The starting design is a nanobody that sits against a putative SnoaL-like aldol condensation-catalyzing enzyme from Eubacteriales, with its CDR3 loop reaching in among the target's strands and helices. Every structure and binding effect described here is predicted by computation, not measured.

Target sequence: MTNKEVVAAMYKEFFNDHDVNAALKYVREDYIQHNPGVTQGRAGLMEGFAKKFEVDPTFHLEIKMMIEDGDMIAVYLKNVDPEGNTKCRVVDIYRMEDGKLAEHWDVLQPC

Starting nanobody: QVQLVETGGGLVQPGGSLRLSCTASGFTFSDYDMNWVRQAPGKGLEWLSSIRSASGSTTYADSVKGRFTISRDNAKNTLYLQMNSLQPDDTAVYFCAREDASGPGPPIIYWGQGTQVTVSS

Residues are numbered sequentially along each chain, not by an antibody scheme. In the binder's CDR3, Pro104 rests among the target's Tyr11, Phe15, Leu61, Leu77 and Asp92, while Pro107 lies along a target helix. That helix presents Lys52, which pairs with binder Glu99, and Val55, which is surrounded by binder residues including the framework's Val37, Trp47 and Trp111. Asp33 in CDR1 forms a salt bridge with target Lys87, and Arg52 in CDR2 touches target Pro82.

Each mutant is made from the running best, initially the starting design, and compared with it. A swap is carried forward only when its mutant is superior.

## Mutant 1: Pro104Phe

Swapping Pro104 in CDR3 for phenylalanine gives a mutant that is far inferior by the score. The compact proline fits among target side chains including Tyr11, Phe15 and Leu61, whereas the mutant has no reliable predicted placement. A phenyl ring would suit those neighbours chemically, so the likely problem is lack of room.

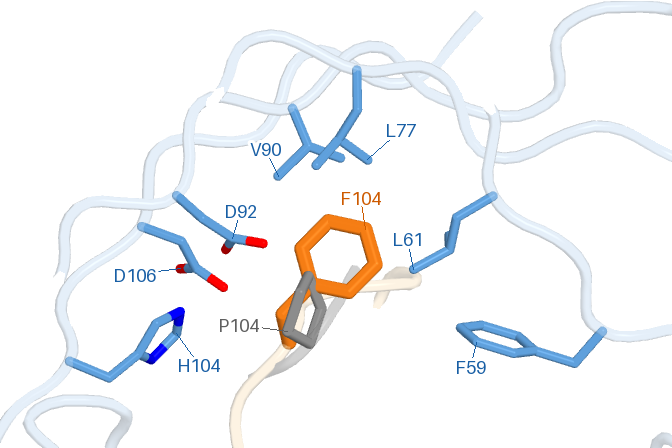
Pro104Phe, with the old side chain in gray, the new one in orange and target residues, including Leu61, Leu77 and Asp92, in blue. Only one of the repeated predictions is pictured each time, with dashes for its possible hydrogen bonds; only those that persist from model to model count as bonds in the text.

## Mutant 2: Gly103Trp

Gly103Trp, one position earlier in CDR3, is also far inferior by the score. The glycine only grazes the target's Phe49, Phe59, Leu61, Val90 and Leu108, and with tryptophan the complex cannot be modelled confidently. The loop may need glycine's minimal size here, or the backbone angles it allows.

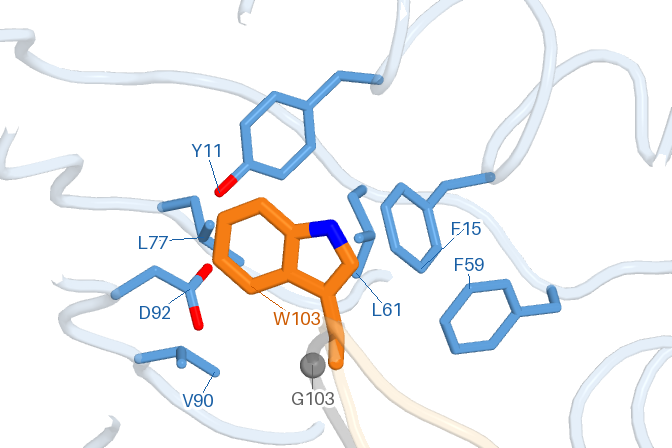
Gly103Trp overlaid on the earlier design's pose, near target Phe59, Leu61 and Val90.

## Mutant 3: Ser50Asn

By the score, Ser50Asn in CDR2 is far inferior to the running best. Serine makes only glancing contact with target Val55, and the mutant's position on the target is uncertain. So slight a contact does not explain so large a loss.

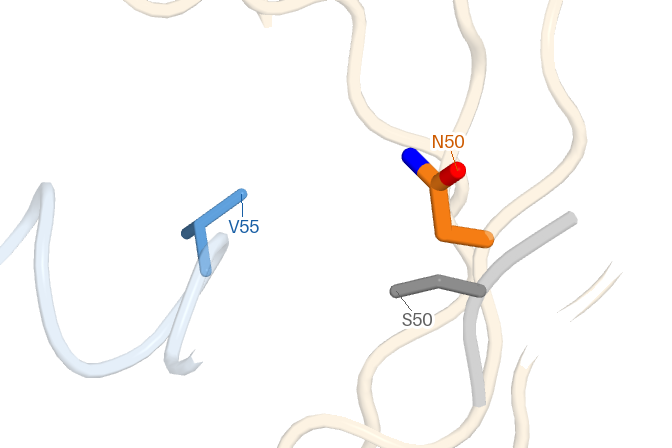
Ser50Asn beside the target's Val55.

## Mutant 4: Pro107Tyr

The CDR3 swap Pro107Tyr leaves the design far inferior by the score. Proline lies against Gly48, Phe49 and Lys52 of the target helix, and no dependable pose emerges for tyrosine. A glycine in a helix lets a partner approach closely, and a large ring probably spoils that fit. Proline's stiffening of the loop is lost too.

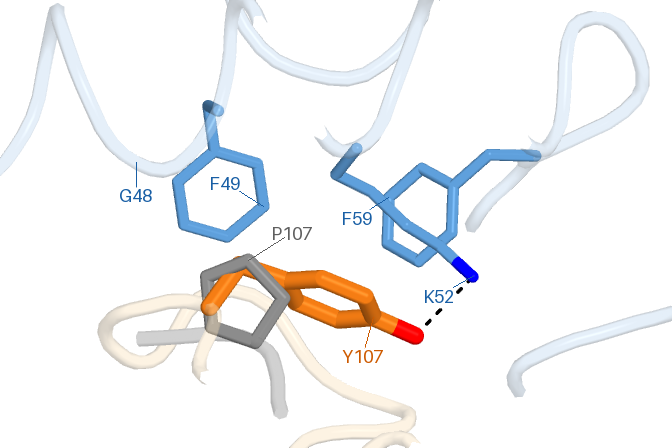
Pro107Tyr with target Gly48, Phe49, Lys52 and Phe59.

## Mutant 5: Pro104Val

With Pro104Val, the mutant is inferior by the score. Proline's packing around target Tyr11, Phe15 and Leu61 again gives way to an uncertain placement. Valine costs less than phenylalanine, consistent with a size limit, but its branch next to the backbone may still be awkward in this pocket.

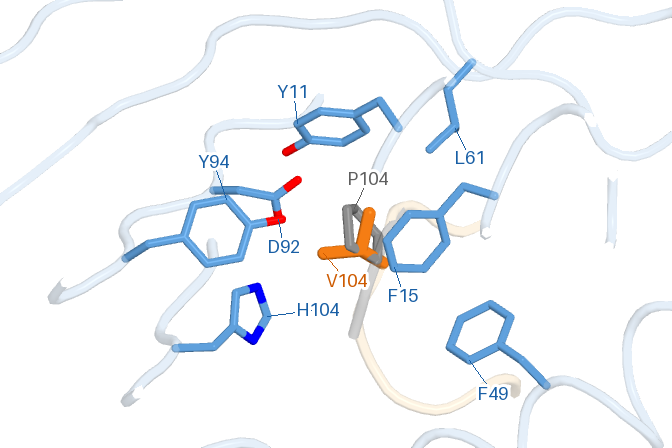
Pro104Val among the target's Tyr11, Phe15, Leu61 and Asp92.

## Mutant 6: Ile109Asp

Ile109Asp, late in CDR3, proves far inferior by the score. Isoleucine covers target Lys51 and Val55, while the aspartate mutant cannot be placed with confidence. An acid might in principle pair with the lysine, but putting a charge against valine in place of a hydrocarbon probably costs more than that could return.

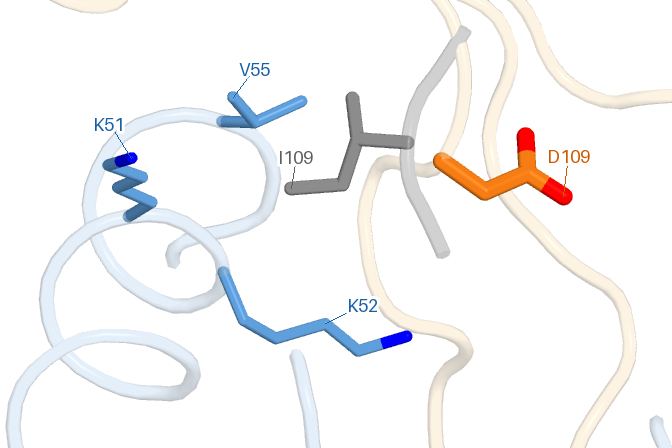
Ile109Asp laid onto the earlier design's pose, with target Lys51, Lys52 and Val55.

## Mutant 7: Asp100Leu

Replacing Asp100 in CDR3 with leucine makes the design far inferior by the score. Aspartate reaches target Lys52 through a backbone hydrogen bond, and the mutant has no trustworthy pose. Leucine has the same backbone atoms, so that contact does not explain the result. The aspartate may instead help shape the loop.

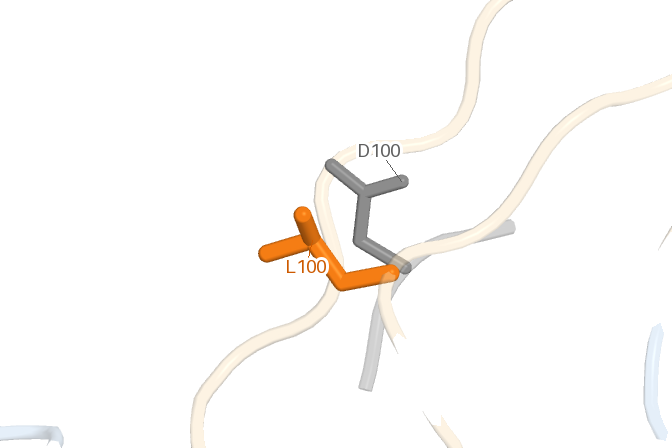
Asp100Leu overlaid on the earlier design's pose, with no target residue near enough to draw.

## Mutant 8: Asn35Trp

The CDR1 mutant Asn35Trp is inferior by the score. The binder's asparagine belongs to the cluster around target Val55, and with tryptophan the arrangement of the two proteins becomes uncertain. Other binder side chains already enclose that valine, so an added indole ring plausibly crowds them.

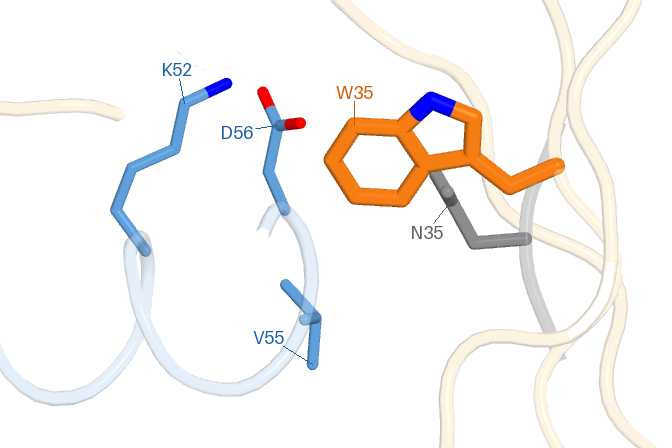
Asn35Trp near the target's Lys52, Val55 and Asp56.

## Mutant 9: Asp33Met

Asp33Met, also in CDR1, comes out far inferior by the score. Aspartate forms a salt bridge with target Lys87, and the methionine mutant finds no convincing pose. Methionine is uncharged and a poor hydrogen-bond partner, which suggests that the lysine needs a polar group opposite it.

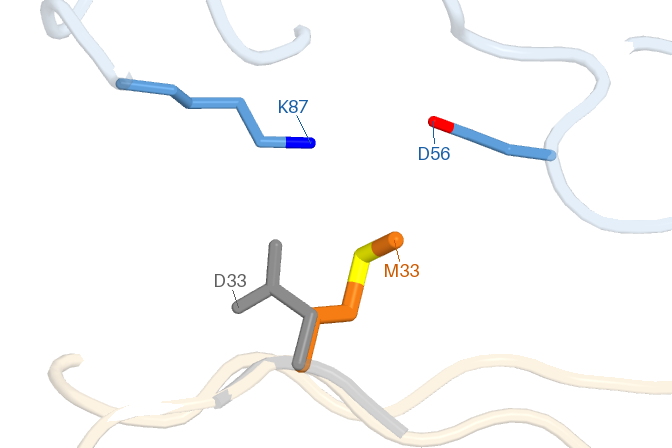
Asp33Met laid onto the earlier design's pose, beside target Asp56 and Lys87.

## Mutant 10: Ile109Gln

Putting glutamine in place of Ile109 in CDR3 yields a far inferior mutant by the score. Isoleucine's contacts with target Lys51 and Val55 have no reliably modelled replacement. Since a neutral polar residue fares badly just as the acid does, the common cause is probably the loss of hydrophobic packing.

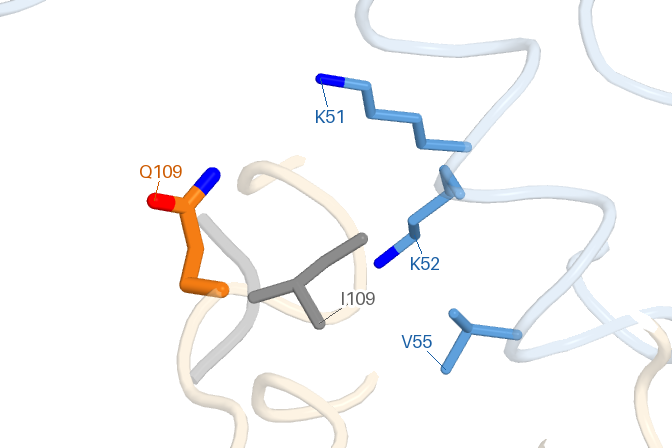
Ile109Gln overlaid on the earlier design's pose, near target Lys51, Lys52 and Val55.

## Mutant 11: Pro104Arg

By the score, Pro104Arg in CDR3 is far inferior. Proline's neighbours include target Asp92, a conceivable partner for arginine, yet the mutant has no well-defined placement. As with phenylalanine, the side chain is probably too large, and burying a charge near target Phe15 and Leu61 may add to the cost.

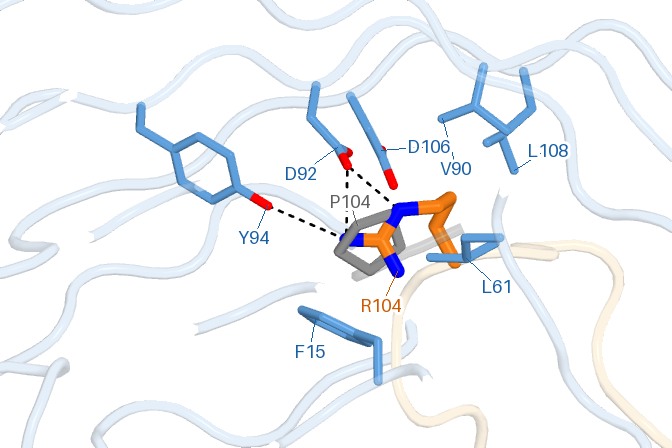
Pro104Arg with target Phe15, Leu61, Asp92 and Asp106.

## Mutant 12: Arg52Tyr

Arg52Tyr in CDR2 is superior by the score and becomes the running best. Arginine touches target Pro82 but holds its positive charge close to target Lys87. Tyrosine keeps the proline contact, adds packing against target Asp81 and hydrogen bonds to target Thr58.

Elsewhere, binder Asp100 loses its backbone hydrogen bond to target Lys52, and binder Ile109 loses contact with target Lys51. Relief of the repulsion, together with a flat ring against the target loop, appears to outweigh these losses.

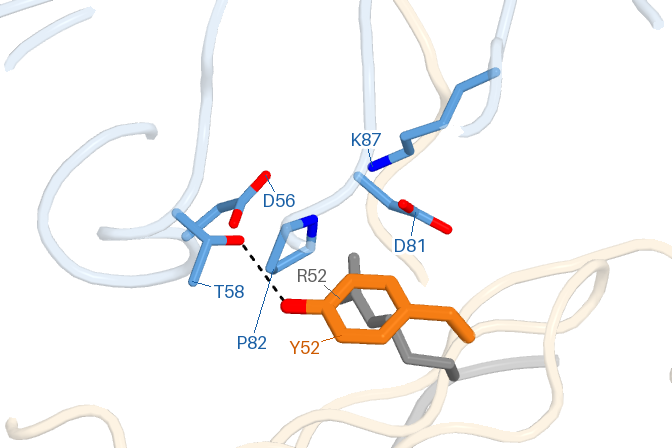
Arg52Tyr among the target's Thr58, Asp81, Pro82 and Lys87.

## Mutant 13: Ser102Leu

Added to the Tyr52 design, Ser102Leu in CDR3 is far inferior by the score. Leucine keeps serine's backbone hydrogen bond to target Asn79 but loses its hydrogen bond to target Lys52. It settles against target Cys88, while neighbouring binder Ala101 loses contact with both that cysteine and target Lys87.

New contacts from binder Asn35, Trp47 and Tyr52 to target Val55, Thr58 and Lys87, respectively, do not compensate. The larger side chain seems to displace its neighbour as well as removing a polar link.

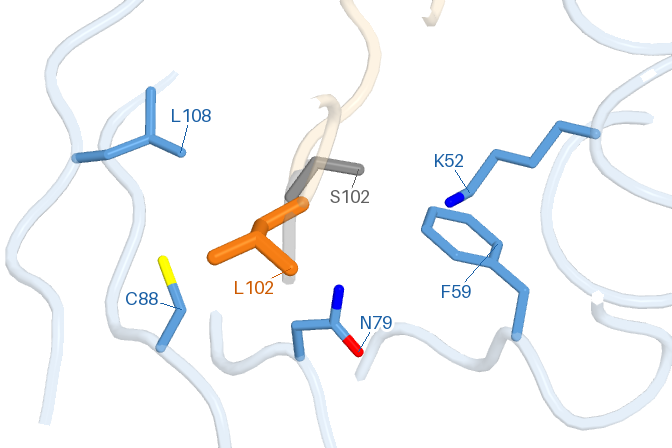
Ser102Leu near target Lys52, Asn79 and Cys88.

## Mutant 14: Glu99Asp

Shortening Glu99 in CDR3 to aspartate gives an inferior mutant by the score. Both acids form a salt bridge with target Lys52, and both sit near the like charge of target Asp56. Aspartate, however, no longer packs against Asp56, and binder Ser102 loses its hydrogen bond to the lysine.

Binder Trp47, Tyr52 and Ser55 gain contacts with target Thr58, Lys87 and Asn85, respectively. Even so, the shorter acid apparently keeps the electrostatic drawback while filling the site less well.

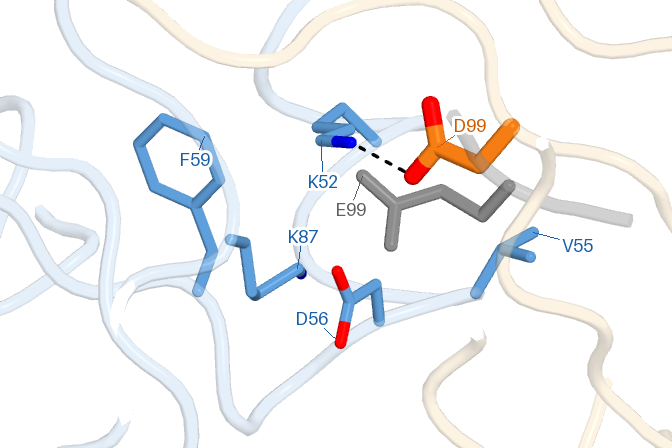
Glu99Asp with the target's Lys52, Val55 and Asp56.

## Mutant 15: Pro104Ser

The CDR3 swap Pro104Ser is superior by the score and joins Tyr52 in the running best. Serine retains proline's contacts with target Tyr11 and Phe15, gives up target Leu61, and hydrogen bonds to the target's Asp92, Tyr94 and His104. Its backbone also bonds to Asp92. Farther away, binder Trp47 gains contact with target Thr58, and binder Ser55 with target Asn85.

The pocket thus has a polar side as well as a hydrophobic one. Proline lacks a backbone NH to donate, so a small residue that has one plausibly fits better. This swap alone cannot separate the backbone's contribution from the hydroxyl's.

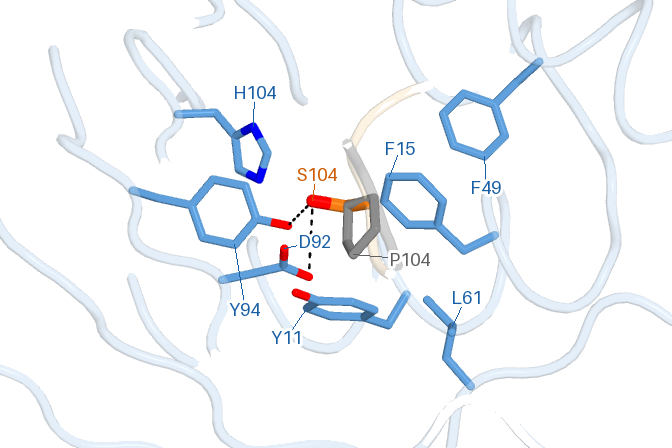
Pro104Ser among target Tyr11, Phe15, Asp92, Tyr94 and His104.

## Mutant 16: Glu99Ile

With Glu99Ile in CDR3, the design is superior by the score, and the running best now carries Tyr52, Ile99 and Ser104. Isoleucine gives up the salt bridge to target Lys52 but still packs against that lysine and target Asp56, and it also reaches target Val55. Framework Leu45 gains contact with the same valine as binder Ile109 loses it, and binder Pro106 parts from target Gln33.

A salt bridge need not be a net benefit when a like charge lies beside it. Isoleucine probably helps by removing the repulsion from Asp56 while adding nonpolar packing.

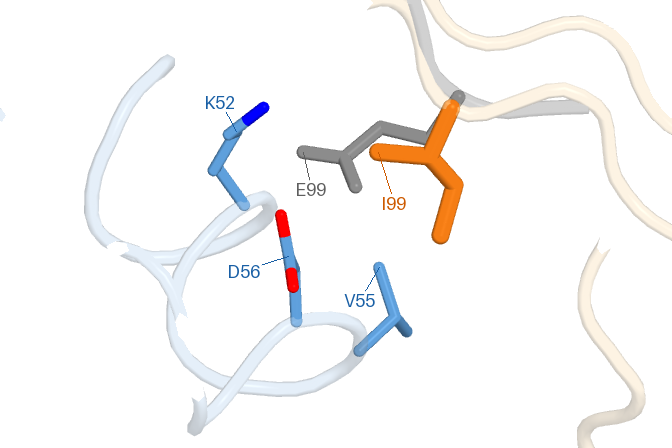
Glu99Ile beside target Lys52, Val55 and Asp56.

## Mutant 17: Ser104Gly

Ser104Gly in CDR3 is about level by the score, so the running best keeps serine. Glycine loses the contact with target Phe15 and the side-chain hydrogen bonds to target Asp92, Tyr94 and His104, leaving the backbone bond to Asp92. That so little changes suggests that small size and a free backbone NH matter more here than the hydroxyl's bonds.

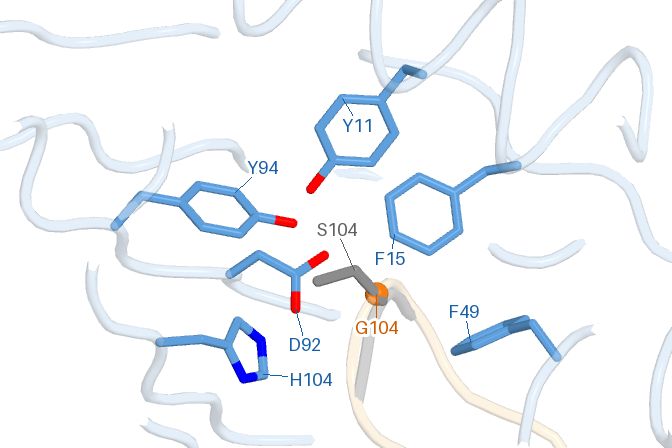
Ser104Gly with the target's Phe15, Asp92, Tyr94 and His104.

## Mutant 18: Asp33Gln

Asp33Gln in CDR1 is inferior by the score and is not kept. The salt bridge to target Lys87 gives way to hydrogen bonds with that lysine and target Asp56. Binder Tyr52 also loses contact with the lysine, and binder Leu45 loses its packing and backbone hydrogen bond with target Glu54. Taken with the methionine mutant, this suggests that a neutral polar group only partly stands in for the negative charge.

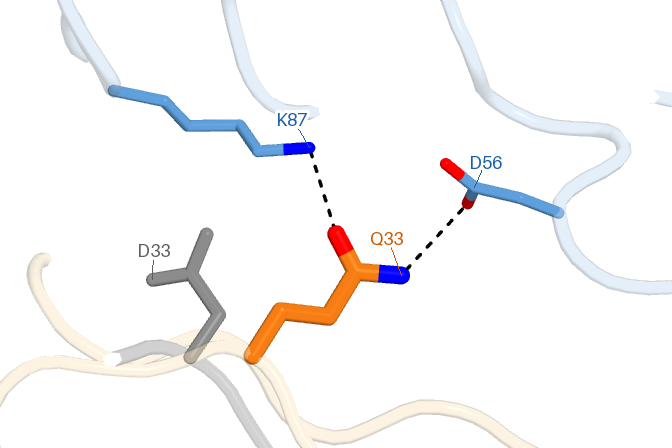
Asp33Gln near target Asp56 and Lys87.

## The best design and what the target wants

The best design of the series combines Arg52Tyr, Glu99Ile and Pro104Ser. It is far superior to the start by the score, and its interface is predicted with confidence.

Final nanobody: QVQLVETGGGLVQPGGSLRLSCTASGFTFSDYDMNWVRQAPGKGLEWLSSIYSASGSTTYADSVKGRFTISRDNAKNTLYLQMNSLQPDDTAVYFCARIDASGSGPPIIYWGQGTQVTVSS

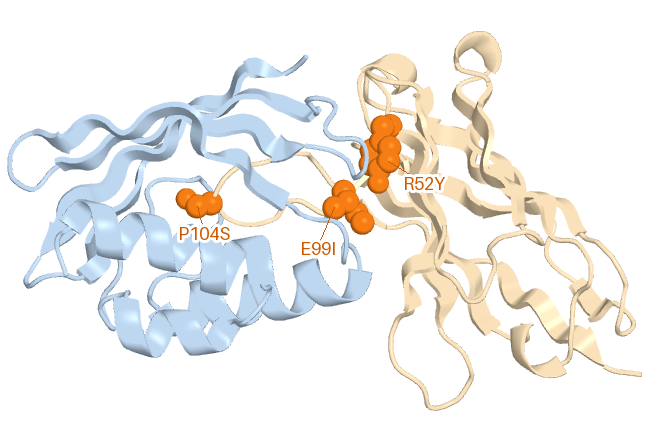
The whole final complex, with the target in pale blue, the binder in pale orange and the side chains changed by Arg52Tyr, Glu99Ile and Pro104Ser as orange spheres.

The predictions favor a slim CDR3 where the loop enters the target. Binder position 104 does best with serine or glycine, whose backbone can bond to target Asp92, while valine, phenylalanine and arginine all lose ground. Nearby, the binder's Ser102, Gly103 and Pro107 are each preferred to the bulkier replacement tried.

Around target Val55, the predictions favor nonpolar packing, supplied by binder Ile99 and the framework's Val37, Leu45, Trp47 and Trp111. Isoleucine is also preferred to polar residues at binder position 109, though that comparison comes from the starting design, where it still touches the helix.

Near target Lys87, they favor a negative charge at binder position 33 and a neutral aromatic ring at position 52, lying against target Asp81 and Pro82. The binder's Ser50 and Asp100 also look worth keeping, although their contacts do not show why.

The features to avoid, by these predictions, are extra bulk in the pocket or at binder position 35, a positive charge beside target Lys87, and an acid at binder position 99 beside target Asp56, even one that makes a salt bridge.